# Mutating a minibinder against a DUF3168 domain-containing protein

Our target was a DUF3168 domain-containing protein from Prolixibacteraceae.

Target sequence: MKTTDFAIDEIYRLISGSAIETPVYKLTKPSKKKDAEYIVLNTLPISAGVLQKCYVNVNYHVKDLSPGMADMVTLQEGTNALMALLEDVPAIGIIIDFEMQEYHRESQLEEHYSNIRLSVKIINT

Starting binder: GVTEKMYDDLVEAYFQLKREYGGPQNPEKLENKYRKVVRIYLKNVGLTATPEVFAELRRRINQ

Every structure and binding effect here was computed rather than measured.

## Trial 1

When we mutated the binder's tyrosine 21 to aspartate and asparagine 44 to phenylalanine, predicted binding went down. Phe44 packed against the target's Ile92 and Thr125, where asparagine had only grazed the surface. But loop residue 21 traded hydrogen bonds to the target's Asp97 and Lys121 for a salt bridge to Lys121, perhaps a poor exchange. The starting design remained our template, the best so far.

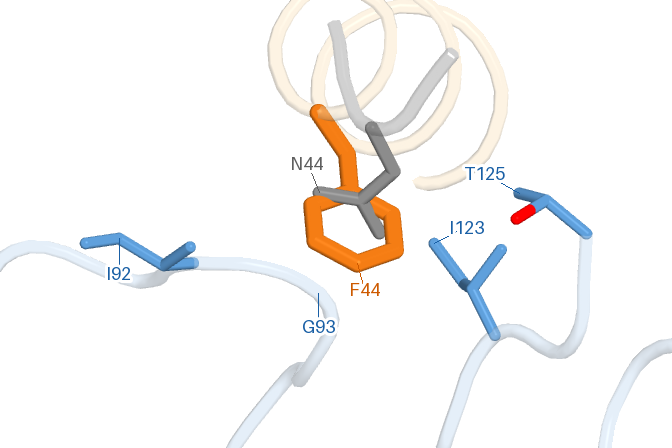
Asparagine 44 to phenylalanine near the target's Ile92, Gly93, Ile123 and Thr125, with the old side chain gray, the new one orange and target residues blue. In every panel, a dashed line is a polar contact in that particular model; the discussion ignores those that don't recur across predictions.

## Trial 2

Relative to the template, asparagine 44 to methionine with valine 45 to leucine made a far better predicted binder. On our second helix, Met44 settled against the target's Gly93, Ile123 and Thr125, while Leu45 kept valine's contact with Thr125. Longer nonpolar side chains probably covered this patch more fully, though we couldn't divide the credit. This design became the template.

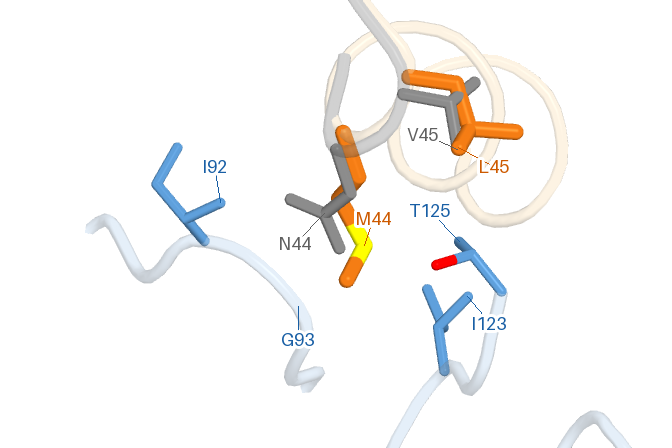
Asparagine 44 to methionine and valine 45 to leucine, with the target's Ile92, Gly93, Ile123 and Thr125.

## Trial 3

Following glutamate 12 to aspartate and leucine 45 to isoleucine, the modelled complex was less stable. On our first helix, Glu12 had packed against the target's Val50 and hydrogen-bonded to its backbone. Aspartate did neither, presumably being too short. Ile45 still met the target's Thr125. We kept the template.

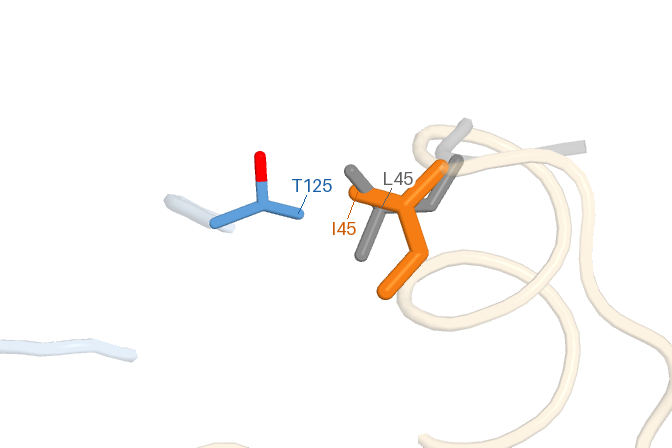
Leucine 45 to isoleucine beside the target's Thr125.

## Trial 4

According to the structural model, leucine 17 to valine with isoleucine 40 to glutamine left binding about the same. Val17 only brushed the target's Leu51, where leucine had pressed against both Leu51 and Lys121. Gln40 gave up the target's Ile95 but hydrogen-bonded to the backbone of its Gly93. Gains and losses may have cancelled, and neither mutation was kept.

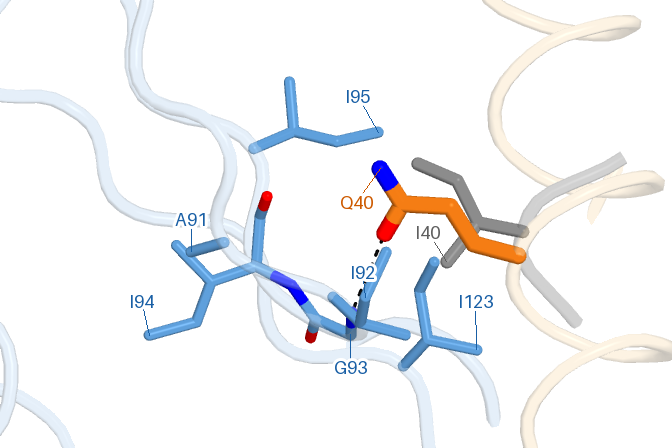
Isoleucine 40 to glutamine among target residues including Gly93, Ile95 and Ile123.

## Trial 5

When we changed lysine 33 to arginine and leucine 45 to phenylalanine, predicted binding fell sharply. Yet Arg33 preserved the salt bridge to the target's Asp97, and Phe45 still lay against its Thr125. The contacts didn't explain the drop, and the template stayed.

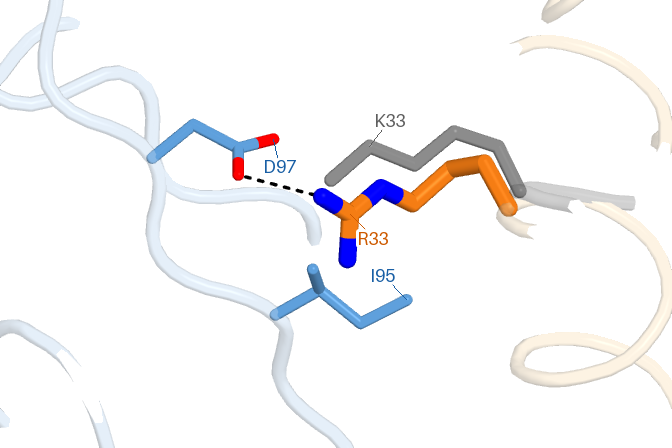
Lysine 33 to arginine near the target's Ile95 and Asp97.

## Trial 6

Compared with the template, lysine 5 to arginine with leucine 45 to proline gave a much poorer predicted binder. Residue 5 skimmed the target's Thr125 either way, but Pro45 lost hold of it. Proline lacks the backbone hydrogen a helix needs, so it may also have distorted our second helix. We discarded both.

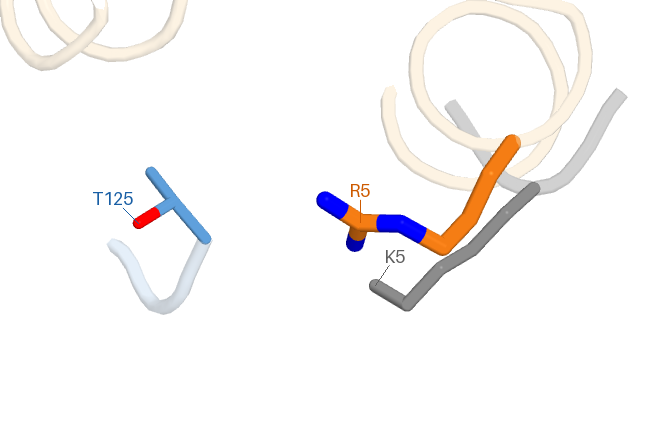
Lysine 5 to arginine near the target's Thr125.

## Trial 7

After tyrosine 21 to glutamate and valine 37 to tryptophan, the computed complex was far less stable. Glu21 lost tyrosine's hydrogen bond to the target's Lys121. Trp37 extended valine's contact with the target's Leu51 to Ile95 and Ile123, but our Glu20 lost its salt bridge to Lys53. The big ring may have crowded the interface. The template stood.

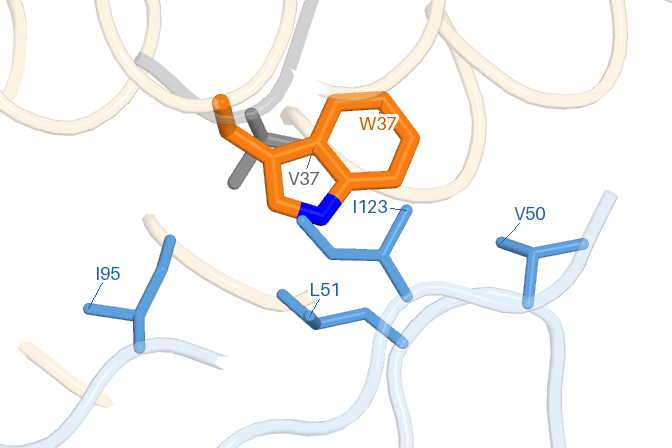
Valine 37 to tryptophan amid the target's Val50, Leu51, Ile95 and Ile123.

## Trial 8

In the model, proline 27 to lysine with tyrosine 34 to tryptophan increased binding. Neither position, both on our second helix, made steady contact with the target before or after. The effect may have come through the binder's own fold, but the contacts couldn't tell us. We carried both forward in the new template.

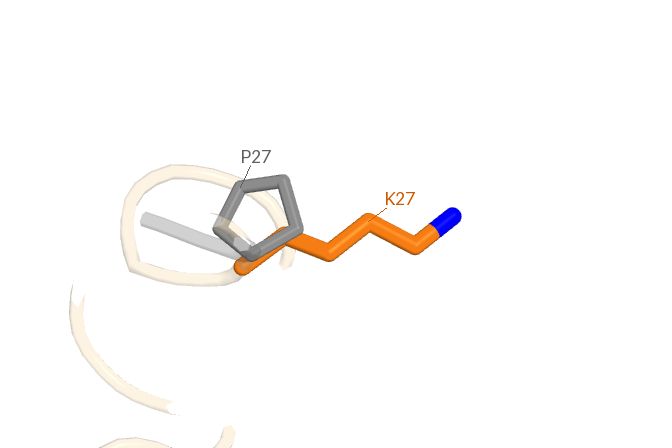
Proline 27 to lysine, with no target residue close enough to draw.

## Trial 9

When we mutated leucine 17 to phenylalanine and leucine 45 to threonine, predicted binding dropped steeply. Both kept their target partners: Leu51 and Lys121 for residue 17, Thr125 for residue 45. However, our Ala13 came off the target's Leu51, and our Gln16 lost its hydrogen bond to the backbone of Ala48. Perhaps the ring nudged the first helix away. Neither mutation was retained.

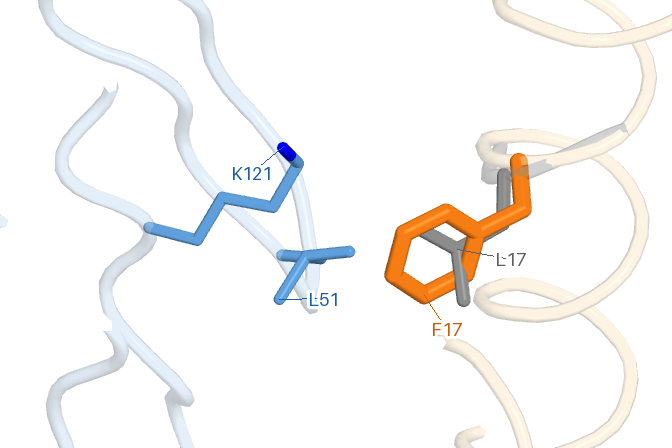
Leucine 17 to phenylalanine beside the target's Leu51 and Lys121.

## Trial 10

Against the template, glutamine 16 to arginine with valine 37 to isoleucine made a far poorer predicted binder, with no reliable placement on the target. Gln16 had hydrogen-bonded to the backbone of the target's Ala48, Val50 and Leu51, and Val37 had nestled against Leu51 and Ile123. Either larger side chain might have spoiled that fit. The template held.

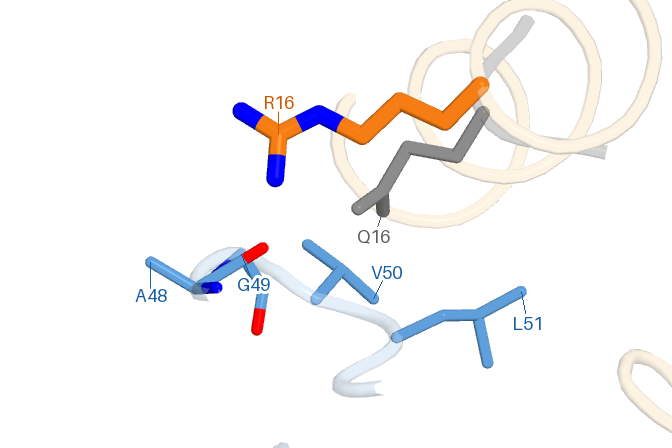
Glutamine 16 to arginine, laid onto the earlier design's pose, with the target's Ala48, Gly49, Val50 and Leu51.

## Trial 11

Following glutamate 12 to proline and leucine 17 to tyrosine, the predicted complex was much less stable. Tyr17 still lay against the target's Leu51 and Lys121. Pro12, though, gave up both the packing and the hydrogen bond at the target's Val50, and may have bent our first helix. We dropped the pair.

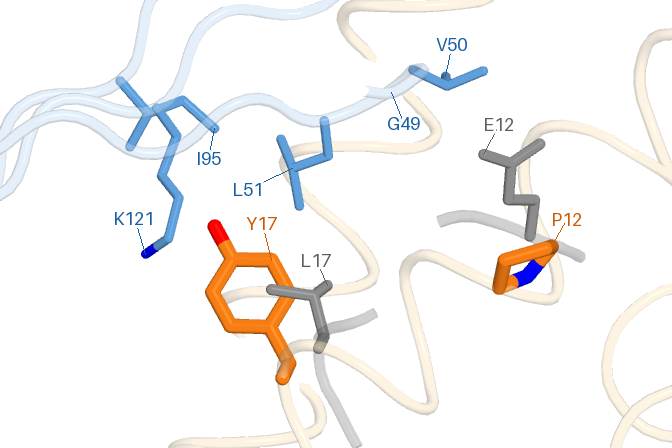
Leucine 17 to tyrosine and glutamate 12 to proline, near the target's Val50, Leu51 and Lys121.

## Trial 12

According to the model, lysine 5 to arginine with tyrosine 41 to leucine greatly decreased binding. Tyr41 had spanned the target's Ile123 and Thr125, whereas leucine reached only Ile123. Residue 5 also lost its faint touch on Thr125. The missing ring seemed the likelier cause, and we stayed with the template.

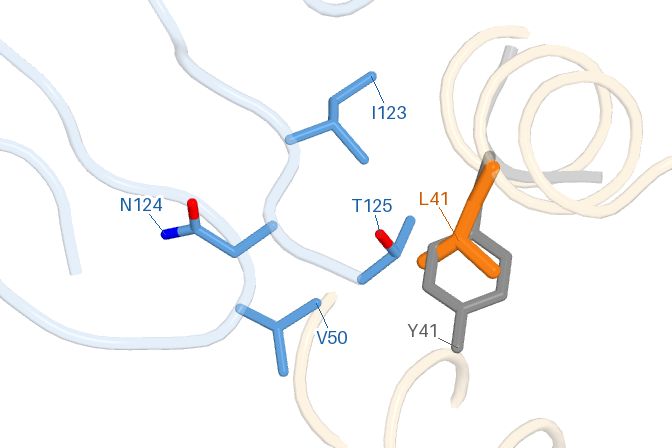
Tyrosine 41 to leucine, with the target's Val50, Ile123, Asn124 and Thr125.

## Trial 13

When we changed glutamate 12 to aspartate and leucine 45 to lysine, predicted binding went far down. Asp12 again failed to reach the target's Val50, while Lys45 stayed against its Thr125. The loss exceeded that in trial 3, suggesting that a charge suited position 45 less than isoleucine did, although the templates differed. Neither change was adopted.

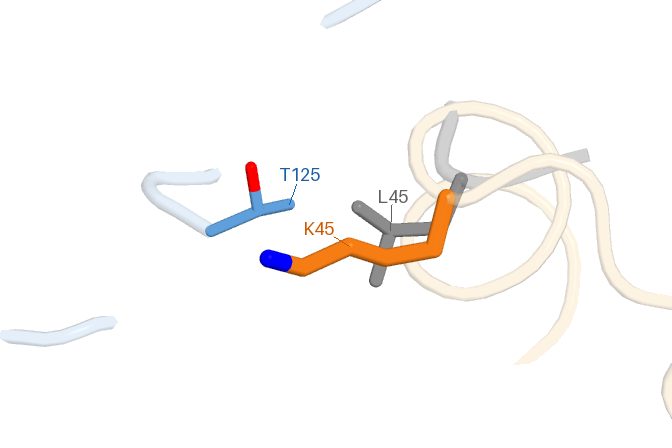
Leucine 45 to lysine beside the target's Thr125.

## Trial 14

Relative to the template, glutamate 12 to tyrosine with tyrosine 41 to asparagine produced a much poorer predicted binder. The model couldn't place it with confidence, so we had no new contacts to read. Plausibly, replacing our anchors at the target's Val50 and at its Ile123 and Thr125 loosened both helices together. The template remained.

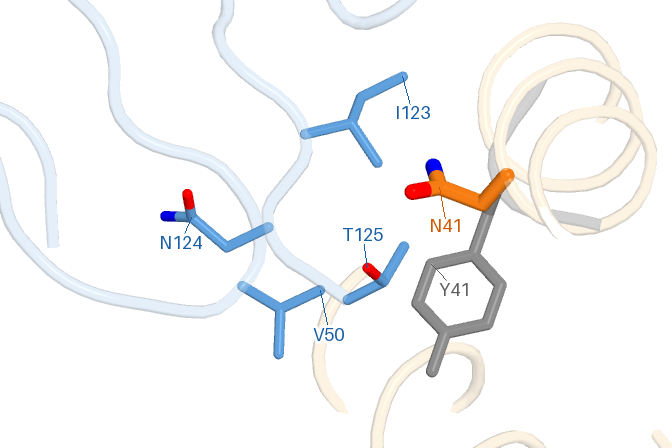
Tyrosine 41 to asparagine, laid onto the earlier design's pose, with the target's Val50, Ile123, Asn124 and Thr125.

## Trial 15

After glutamate 12 to proline and leucine 17 to glutamate, the modelled complex was less stable. Pro12 again let go of the target's Val50, but Glu17 kept contact with its Leu51 and formed a salt bridge to Lys121. That bridge may explain why the loss was milder than in trial 11, which differed only in having Tyr17. We kept the template.

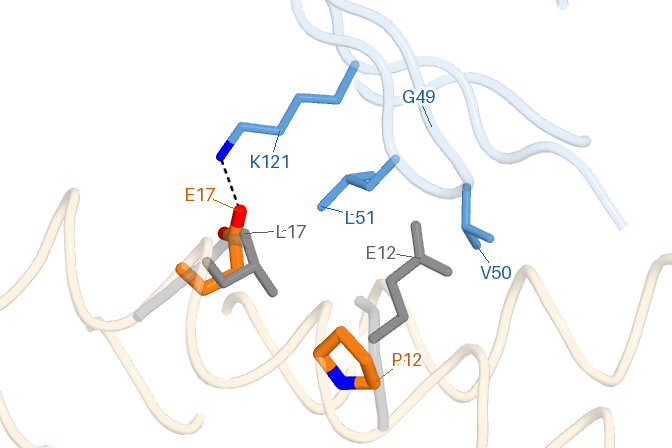
Leucine 17 to glutamate and glutamate 12 to proline, with the target's Gly49, Val50, Leu51 and Lys121.

## Trial 16

In the structural model, lysine 36 to glutamate with methionine 44 to leucine left binding essentially unaffected. Residue 36 rested on the target's Ile95 with either charge, suggesting that its carbon stem did the work. Leu44 lost the target's Ile123 but still covered Gly93 and Thr125. The template was unchanged.

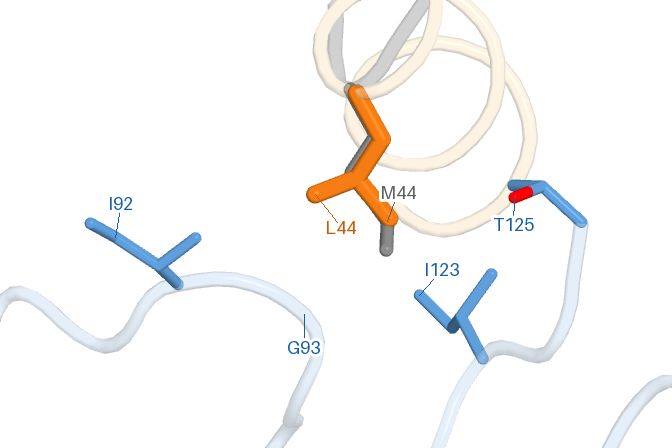
Methionine 44 to leucine, with the target's Ile92, Gly93, Ile123 and Thr125.

## Trial 17

When we mutated asparagine 26 to methionine and methionine 44 to asparagine, predicted binding fell a long way. Loop residue 26 had no lasting target contact in either form. Asn44 merely grazed the target's Gly93 and Thr125, where methionine had packed, which supported a role for Met44 in the gain of trial 2. We kept neither.

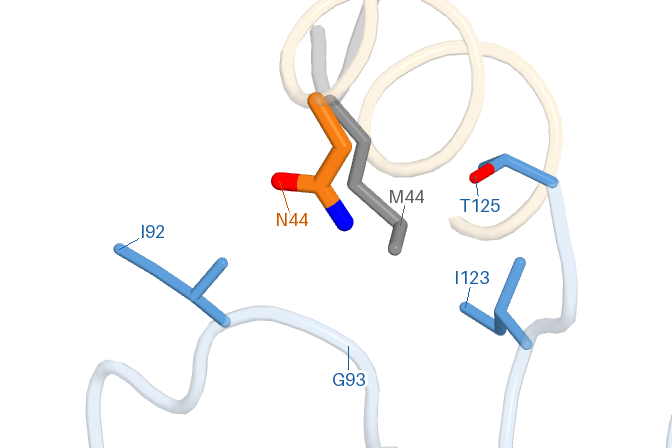
Methionine 44 to asparagine, with the target's Ile92, Gly93, Ile123 and Thr125.

## What the target wanted

The best design came from trial 8, carried Lys27, Trp34, Met44 and Leu45, and was predicted to bind far better than the start.

Final binder: GVTEKMYDDLVEAYFQLKREYGGPQNKEKLENKWRKVVRIYLKMLGLTATPEVFAELRRRINQ

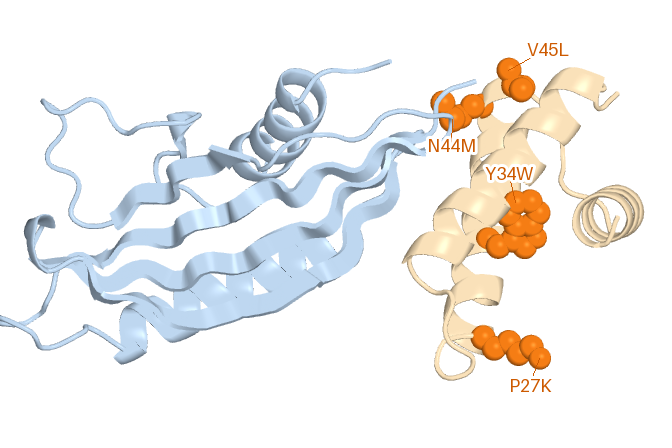
The whole final complex, target pale blue and binder pale orange, with side chains that differ from the start as orange spheres.

Because mutations came in pairs, our conclusions about single positions were inferences. On the first helix, the predictions favored polar side chains that could reach the target's backbone from Ala48 to Leu51, namely our Glu12 and Gln16. Leu17 covered the target's Leu51, while our Glu20 and Lys33 supplied complementary charges, to Lys53 and Lys121 and to Asp97 respectively.

On the second helix, the predictions favored mostly nonpolar cover for the target's Leu51, Gly93, Ile95, Ile123 and Thr125. That meant a compact Val37, isoleucine or perhaps glutamine at 40, an aromatic Tyr41, methionine or perhaps leucine at 44, and leucine at 45. They argued against helical prolines at 12 or 45, a shortened side chain at 12 or 41, rings at 17, 37 or 45, acids in place of Tyr21, and a small polar residue at 44.